Antibody variants against a DUF465 domain-containing protein

The target was a DUF465 domain-containing protein from the Terrabacteria group, and the binder was an antibody Fv. All structures and effects on binding described here came from computer prediction, with no laboratory measurement.

Target sequence: MDDSERLARFEAVLAALLAEQESVCATLEGLRAQGKTRTATYQQLTARKLALKSMLGAFEEQGLL

Starting design: VH: EVQLVESGGGLVQPGGSLRLSCAASGFTFRNYPMNWVRQAPGKGLEWVGQIRLKSGGGTTHYAESVKGRFTISRDDSKNSLYLQMNSLKTEDTAVYYCARDSSSHSASDYWGQGTTVTVSS VL: DIVMTQTPLSLSVTPGQPASISCKSSQSLQELGYPQYLNWVLQKPGQSPQRLIYETSKRFSGVPDRFSGSGSGTDFTLKISRVEAEDVGVYYCMQGNDLPTFGQGTKLEIK

Here is the predicted structure of the unmutated complex.
Amino acid sequence: MDDSERLARFEAVLAALLAEQESVCATLEGLRAQGKTRTATYQQLTARKLALKSMLGAFEEQGLL
Amino acid sequence: EVQLVESGGGLVQPGGSLRLSCAASGFTFRNYPMNWVRQAPGKGLEWVGQIRLKSGGGTTHYAESVKGRFTISRDDSKNSLYLQMNSLKTEDTAVYYCARDSSSHSASDYWGQGTTVTVSS
Amino acid sequence: DIVMTQTPLSLSVTPGQPASISCKSSQSLQELGYPQYLNWVLQKPGQSPQRLIYETSKRFSGVPDRFSGSGSGTDFTLKISRVEAEDVGVYYCMQGNDLPTFGQGTKLEIK
């Protein structure tokens, strides 16, 4: 795997994390509007949102975001 | 270095319209949610609205005081954020700032210098 | 909306002395498993706002260590251990747990 292909794979991972953050945020907003904040789905998504913030934070700290 | 530069402010009569721009540089603009925040003369900061990533549908949110009158948009190819202000009122008189949202920190981490909007007869 | 209330609204401090600013939120900022997204910004005279503190107590890069944040739930504090002339301005707390809202500001002056 050359450096160009390796970089493209890193960029794809970053793009996927950003897209997932948007999807999770939108879903959580919908669940809050419906009052469904005590469901297992809500709790799982809030945990995932925190994990995404941590991973994206690592990219941001390096100026990669 | 991260830079945000607002423009388009001016004097406008009540009921008029104005479009503000924010030029971004020094970061990957398309990867950041962006906010508008305003400050009336002698007053504190008031959040106006946010636009999220186009890759996620470009969802917008607004403060109740501006809903239906203001529209936020972005053009990622031009690294630009916009605020269309319609049906302006004297209480919309303020300095308008654009601010970058650090999603990882849930904080406005960089601010522009602001552009002044005056709504007066 | 989460309302942020700051006290005092104005503070006059002798140089070299500590300063403390309180920020109270109308709802708890605690969410299970999450940081509390309580932020502090400073607006120096004639300038735009600039970042100071995120996640209640973490300093942004370049912020002097004389600035410290603390708090939990609804009660948050910004402390300046030793006020300097360059610290004058208006301090705002802001919450990022939901759509952003700001406190009304605390003006810090040197006397």

Binder residues are marked HC (heavy chain) or LC (light chain) and numbered sequentially along each chain. Unmarked residues belong to the target.

The starting design lay across a mostly helical surface. HC Asn31 and HC Leu53 rested against Leu18, while HC Arg52 formed a salt bridge with Glu22. The third heavy-chain loop, CDR-H3, made polar contacts with Lys53 and Glu60, and CDR-L1 covered Thr46, Lys49, Leu50 and Lys53. Each design was built from and compared with the best so far, called the parent.

1. HC L53N replaced a CDR-H2 leucine that lay against Leu18 and Glu22. In a word, the predicted result was worse. No reliable pose emerged, but polar asparagine was probably a poor substitute beside the hydrophobic Leu18.

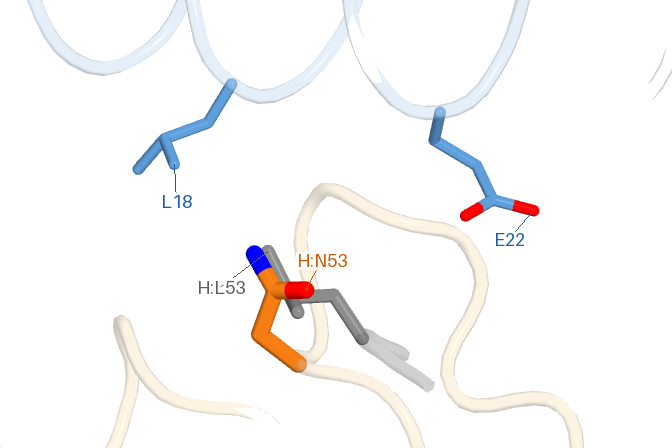
HC L53N near Leu18 and Glu22, with the old side chain gray, the new one orange and target residues blue. Dashes in these pictures mark polar contacts in a single prediction; the text goes by what most predictions agree on, which may be fewer bonds.

2. HC R52H changed the CDR-H2 arginine that paired with Glu22. The model indicated greatly impaired binding. The new contacts were uncertain, though histidine, shorter and mostly uncharged, would be unlikely to preserve the salt bridge.

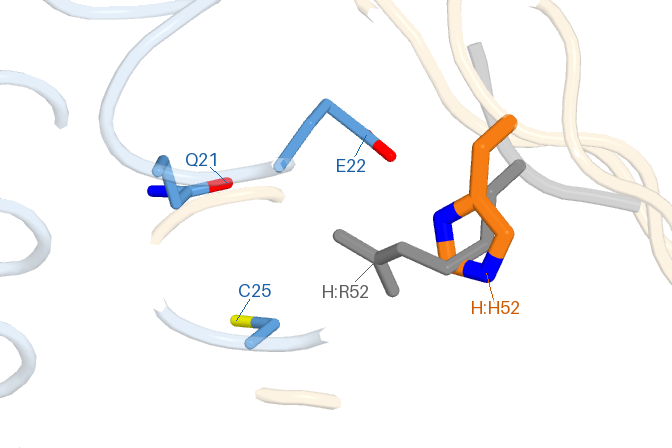
HC R52H beside Gln21, Glu22 and Cys25.

3. HC R52N put asparagine in place of the same partner of Glu22. Predicted affinity was sharply reduced, and the complex could not be modelled with confidence. Together, the two swaps suggested that this position needed arginine's reach, its charge, or both.

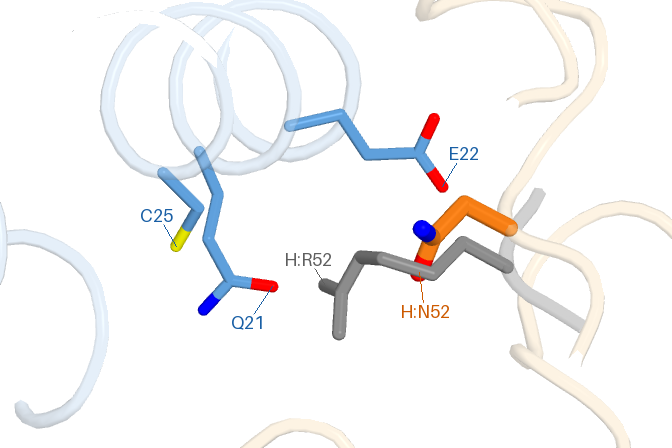
HC R52N beside Gln21, Glu22 and Cys25.

4. HC S106G removed a CDR-H3 side chain that hydrogen-bonded to Lys53. The prediction amounted to a large setback, with no dependable pose. Glycine lacks serine's hydroxyl and makes a backbone more flexible, and either could have contributed.

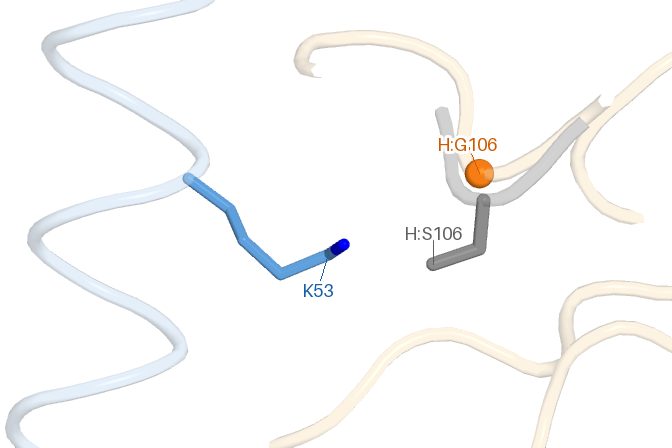
HC S106G near Lys53, overlaid on the parent's pose.

5. HC S104L exchanged a CDR-H3 serine that hydrogen-bonded to Glu60. The swap was predicted to compromise affinity. Its placement was unresolved, but leucine may have been too long to fit well enough to repay the loss of the hydroxyl.

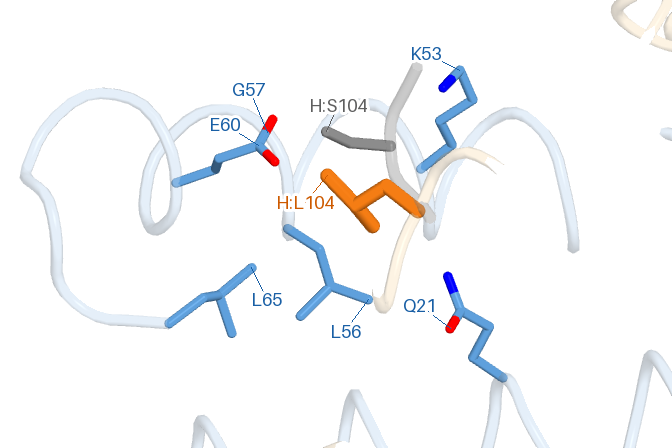
HC S104L among Lys53, Leu56, Gly57 and Glu60.

6. HC S102T and LC Y37F altered a CDR-H3 serine bonded to Glu60 and a CDR-L1 tyrosine lying against Lys53. Computed binding was weaker, so the starting design remained the parent. Adding a methyl group and removing a hydroxyl are conservative changes, and with neither separate variants nor a trustworthy pose, the cost could not be assigned.

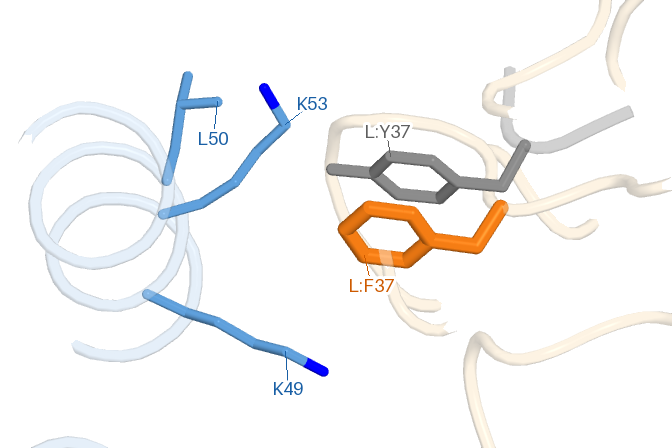
LC Y37F beside Lys49, Leu50 and Lys53.

7. HC S55I in CDR-H2 and LC N97L in CDR-L3 replaced residues that had no consistent contact with the target. Put briefly, the prediction was far better, and this design became the parent. HC Ile55 settled against Ala15, Leu18 and Ala19, while LC Leu97 only grazed Arg32. Elsewhere, salt bridges appeared from LC Glu31 to Arg32 and from LC Glu55 to Lys53. Covering a hydrophobic helix face with isoleucine was a plausible benefit, although neither swap was tried alone.

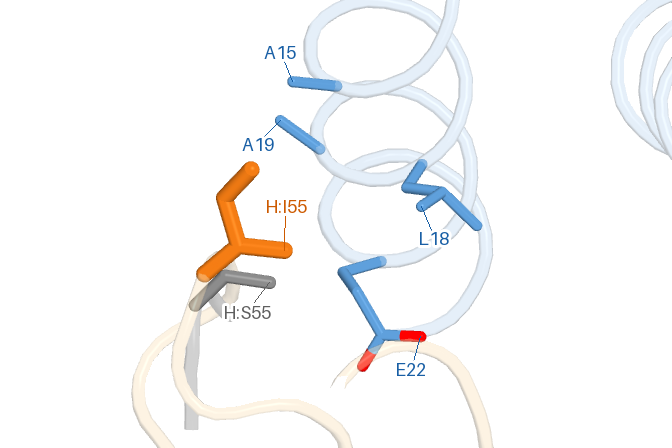
HC S55I near Ala15, Leu18, Ala19 and Glu22.

8. HC L53V shortened the leucine touching Leu18 and Glu22, and LC E31V replaced the CDR-L1 glutamate that paired with Arg32 and hydrogen-bonded to Tyr42. The model returned severely impaired binding. HC Val53 kept only Glu22, LC Val31 met Leu50 instead of its former partners, and neighbouring light-chain contacts shifted. Lost cover over Leu18, lost polar anchoring, or both could have been responsible.

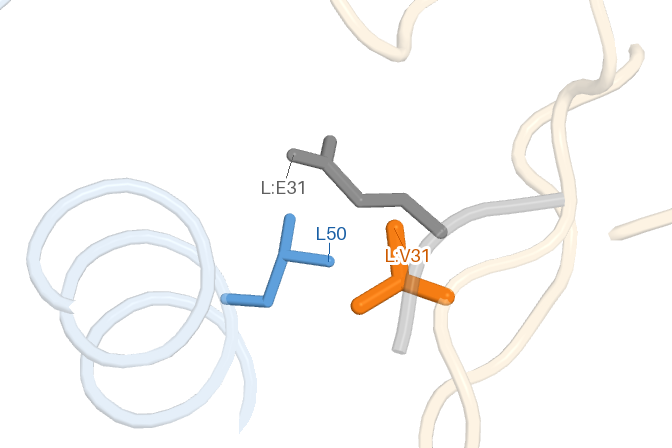
LC E31V near Leu50, with the parent overlaid on the variant's pose.

9. HC S104V returned to the CDR-H3 serine that hydrogen-bonded to Glu60. Predicted affinity improved, and the swap was carried forward. HC Val104 nestled against Leu56, Gly57 and Glu60 and made a backbone hydrogen bond with Lys53, while Glu60 lost its polar links to HC Arg100 and HC Ser102. A helical glycine such as Gly57 leaves a shallow hollow, which compact valine probably fitted better than leucine had.

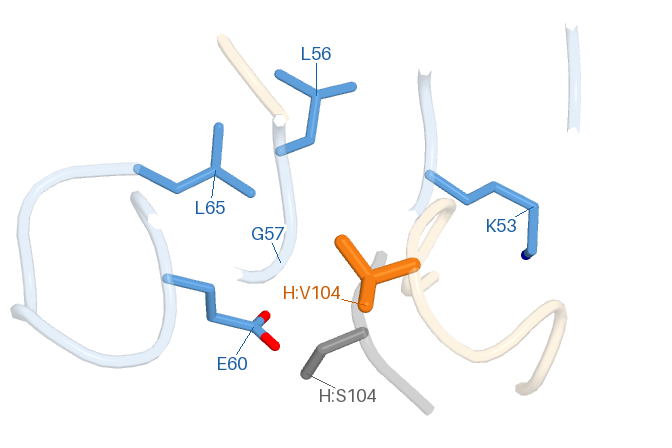
HC S104V among Lys53, Leu56, Gly57 and Glu60.

10. HC L53S and HC I55R changed the CDR-H2 pair that together covered Ala15, Leu18, Ala19 and Glu22. The computed result was a major setback. HC Ser53 hydrogen-bonded to Glu22 and HC Arg55 lay against Ala16 and Ala19, but neither reached Leu18. The new polar bond apparently could not make up for reduced hydrophobic burial.

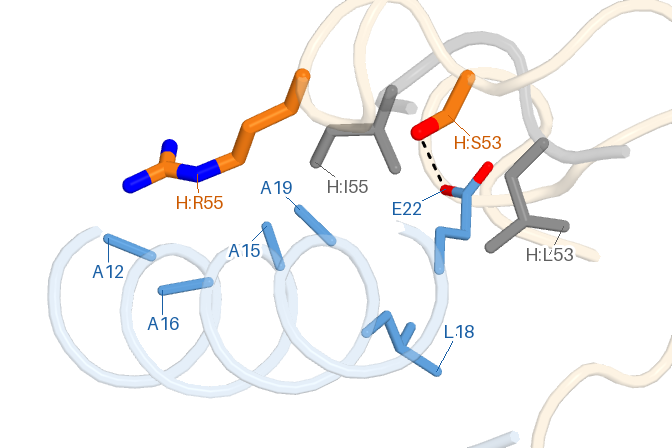
HC L53S and HC I55R near Ala15, Ala16, Leu18, Ala19 and Glu22.

11. HC R100E reversed the charge of a CDR-H3 residue that now only brushed Glu60, and LC Y34Q removed a CDR-L1 ring resting on Thr46 and Leu50. The pair was predicted to compromise affinity badly, and no credible pose was found. Repulsion between HC Glu100 and Glu60 was one possible cause, but this design could not separate the swaps.

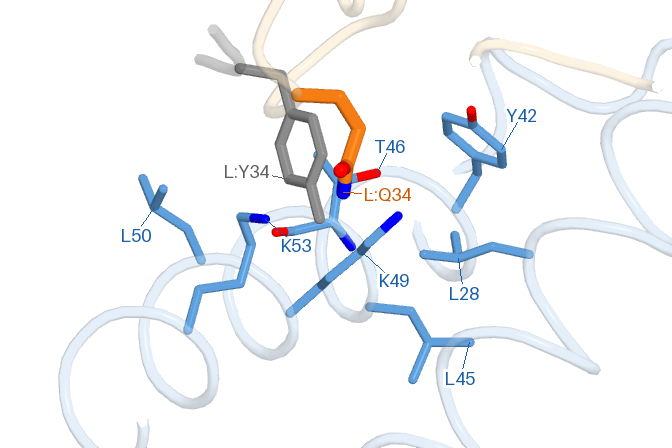
LC Y34Q near Thr46, Lys49 and Leu50, overlaid on the parent's pose.

12. HC N31P replaced a CDR-H1 asparagine touching Leu18 and Leu65, and LC E55G removed a CDR-L2 glutamate in marginal contact with Lys53. Computed binding was much weaker. HC Pro31 still touched both leucines and LC Gly55 made no lasting contact, but HC Tyr32, HC Leu53 and HC Ser103 lost hydrogen bonds involving backbone atoms. Proline restricts a backbone and glycine frees it, so either might have disturbed the loops.

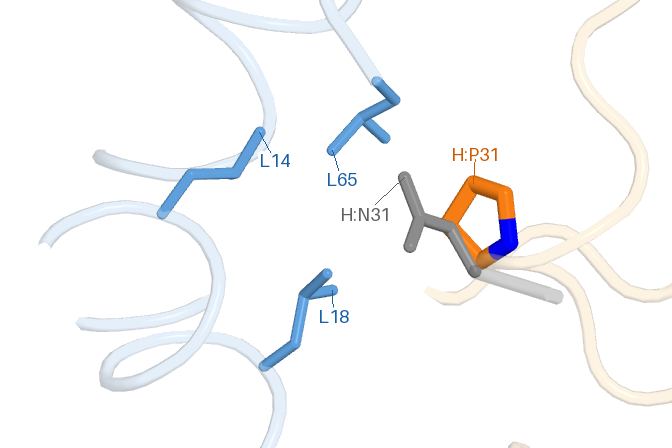
HC N31P beside Leu14, Leu18 and Leu65.

13. LC Y34D put aspartate in place of the tyrosine over Thr46 and Leu50. In a word, the prediction was neutral, and the parent was kept. LC Asp34 still touched Thr46, and LC Tyr37 picked up Lys49. The ring therefore seemed dispensable, hinting that HC R100E had been the costlier swap in design 11.

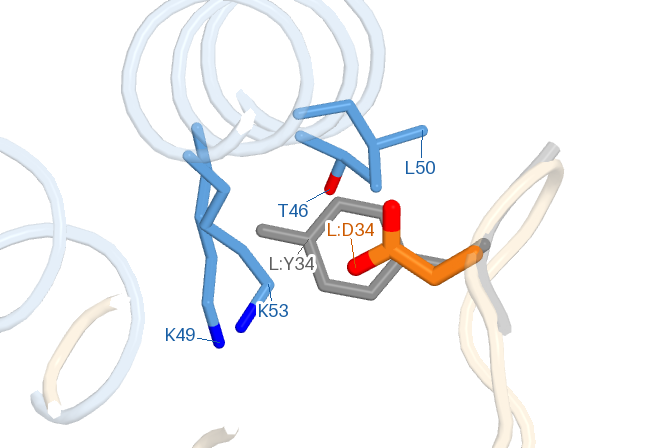
LC Y34D near Thr46, Lys49, Leu50 and Lys53.

14. HC P33W replaced a CDR-H1 proline that had no stable target contact. The model indicated improved binding, and this design became the parent. HC Trp33 lay against Glu22 and Cys25 and hydrogen-bonded to Glu22, although HC Ile55 lost touch with Leu18. Tryptophan probably helped by offering both a broad ring to cover the helix and an NH donor for the glutamate.

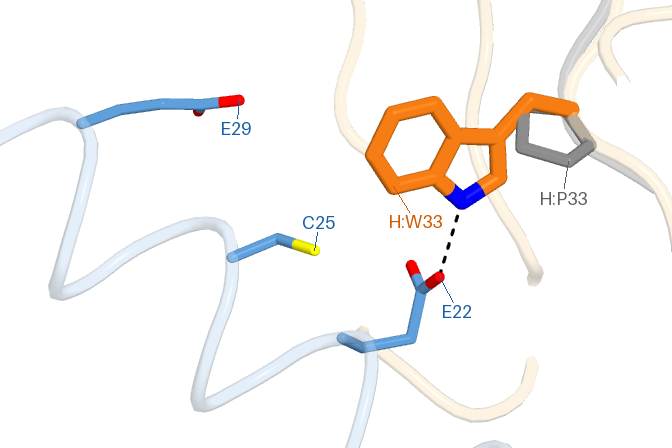
HC P33W beside Glu22, Cys25 and Glu29.

15. HC N31W enlarged the residue touching Leu18 and Leu65, while LC E31V replaced the glutamate engaging Arg32, Tyr42 and Thr46. Predicted affinity fell steeply. HC Trp31 additionally reached Leu14, but LC Val31 merely leaned on Tyr42, without the salt bridge or hydrogen bond. Both designs containing LC E31V fared poorly, which implicated that swap without isolating it.

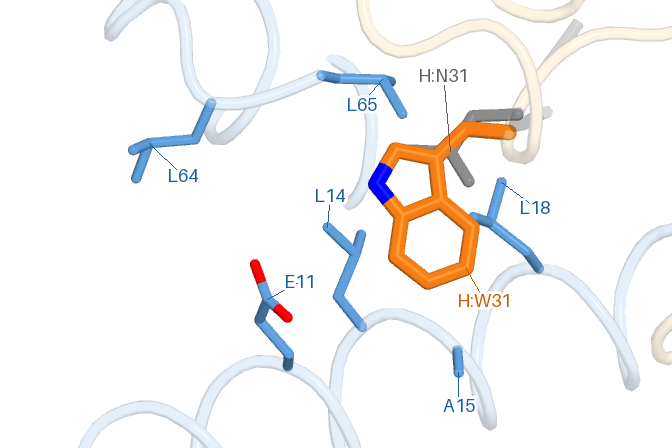
HC N31W among Leu14, Ala15, Leu18 and Leu65.

The best design overall was design 14, which carried HC P33W, HC S55I, HC S104V and LC N97L and was predicted to bind far better than the start.

Final design: VH: EVQLVESGGGLVQPGGSLRLSCAASGFTFRNYWMNWVRQAPGKGLEWVGQIRLKIGGGTTHYAESVKGRFTISRDDSKNSLYLQMNSLKTEDTAVYYCARDSSVHSASDYWGQGTTVTVSS VL: DIVMTQTPLSLSVTPGQPASISCKSSQSLQELGYPQYLNWVLQKPGQSPQRLIYETSKRFSGVPDRFSGSGSGTDFTLKISRVEAEDVGVYYCMQGLDLPTFGQGTKLEIK

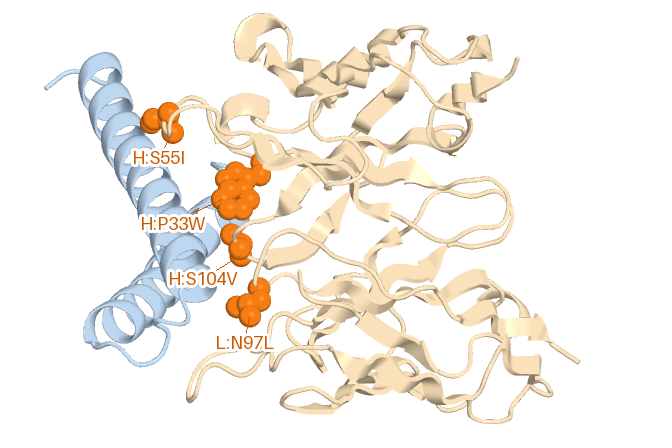
The final complex, with the target pale blue, the binder pale orange and side chains that differ from the start as orange spheres.

Along the target helix from Ala15 to Glu29, the predictions favored hydrophobic cover with well-placed polar partners. That meant leucine at HC 53, tryptophan at HC 33 and arginine at HC 52, which finally paired with Glu29 rather than Glu22. Isoleucine at HC 55 and leucine at LC 97 were favored as a pair. Around Lys53 and Gly57, the preference was for compact valine at HC 104 and hydrogen-bonding serine at HC 106. Glutamate at LC 31 appeared to suit Arg32 and Tyr42, whereas LC 34 tolerated losing its ring.

The predictions argued against shorter, neutral residues at HC 52, a polar residue at HC 53, leucine at HC 104 and glycine at HC 106. On the less certain evidence of paired swaps, they also discouraged charge at HC 55, an acid at HC 100 near Glu60, valine at LC 31, and proline at HC 31 combined with glycine at LC 55.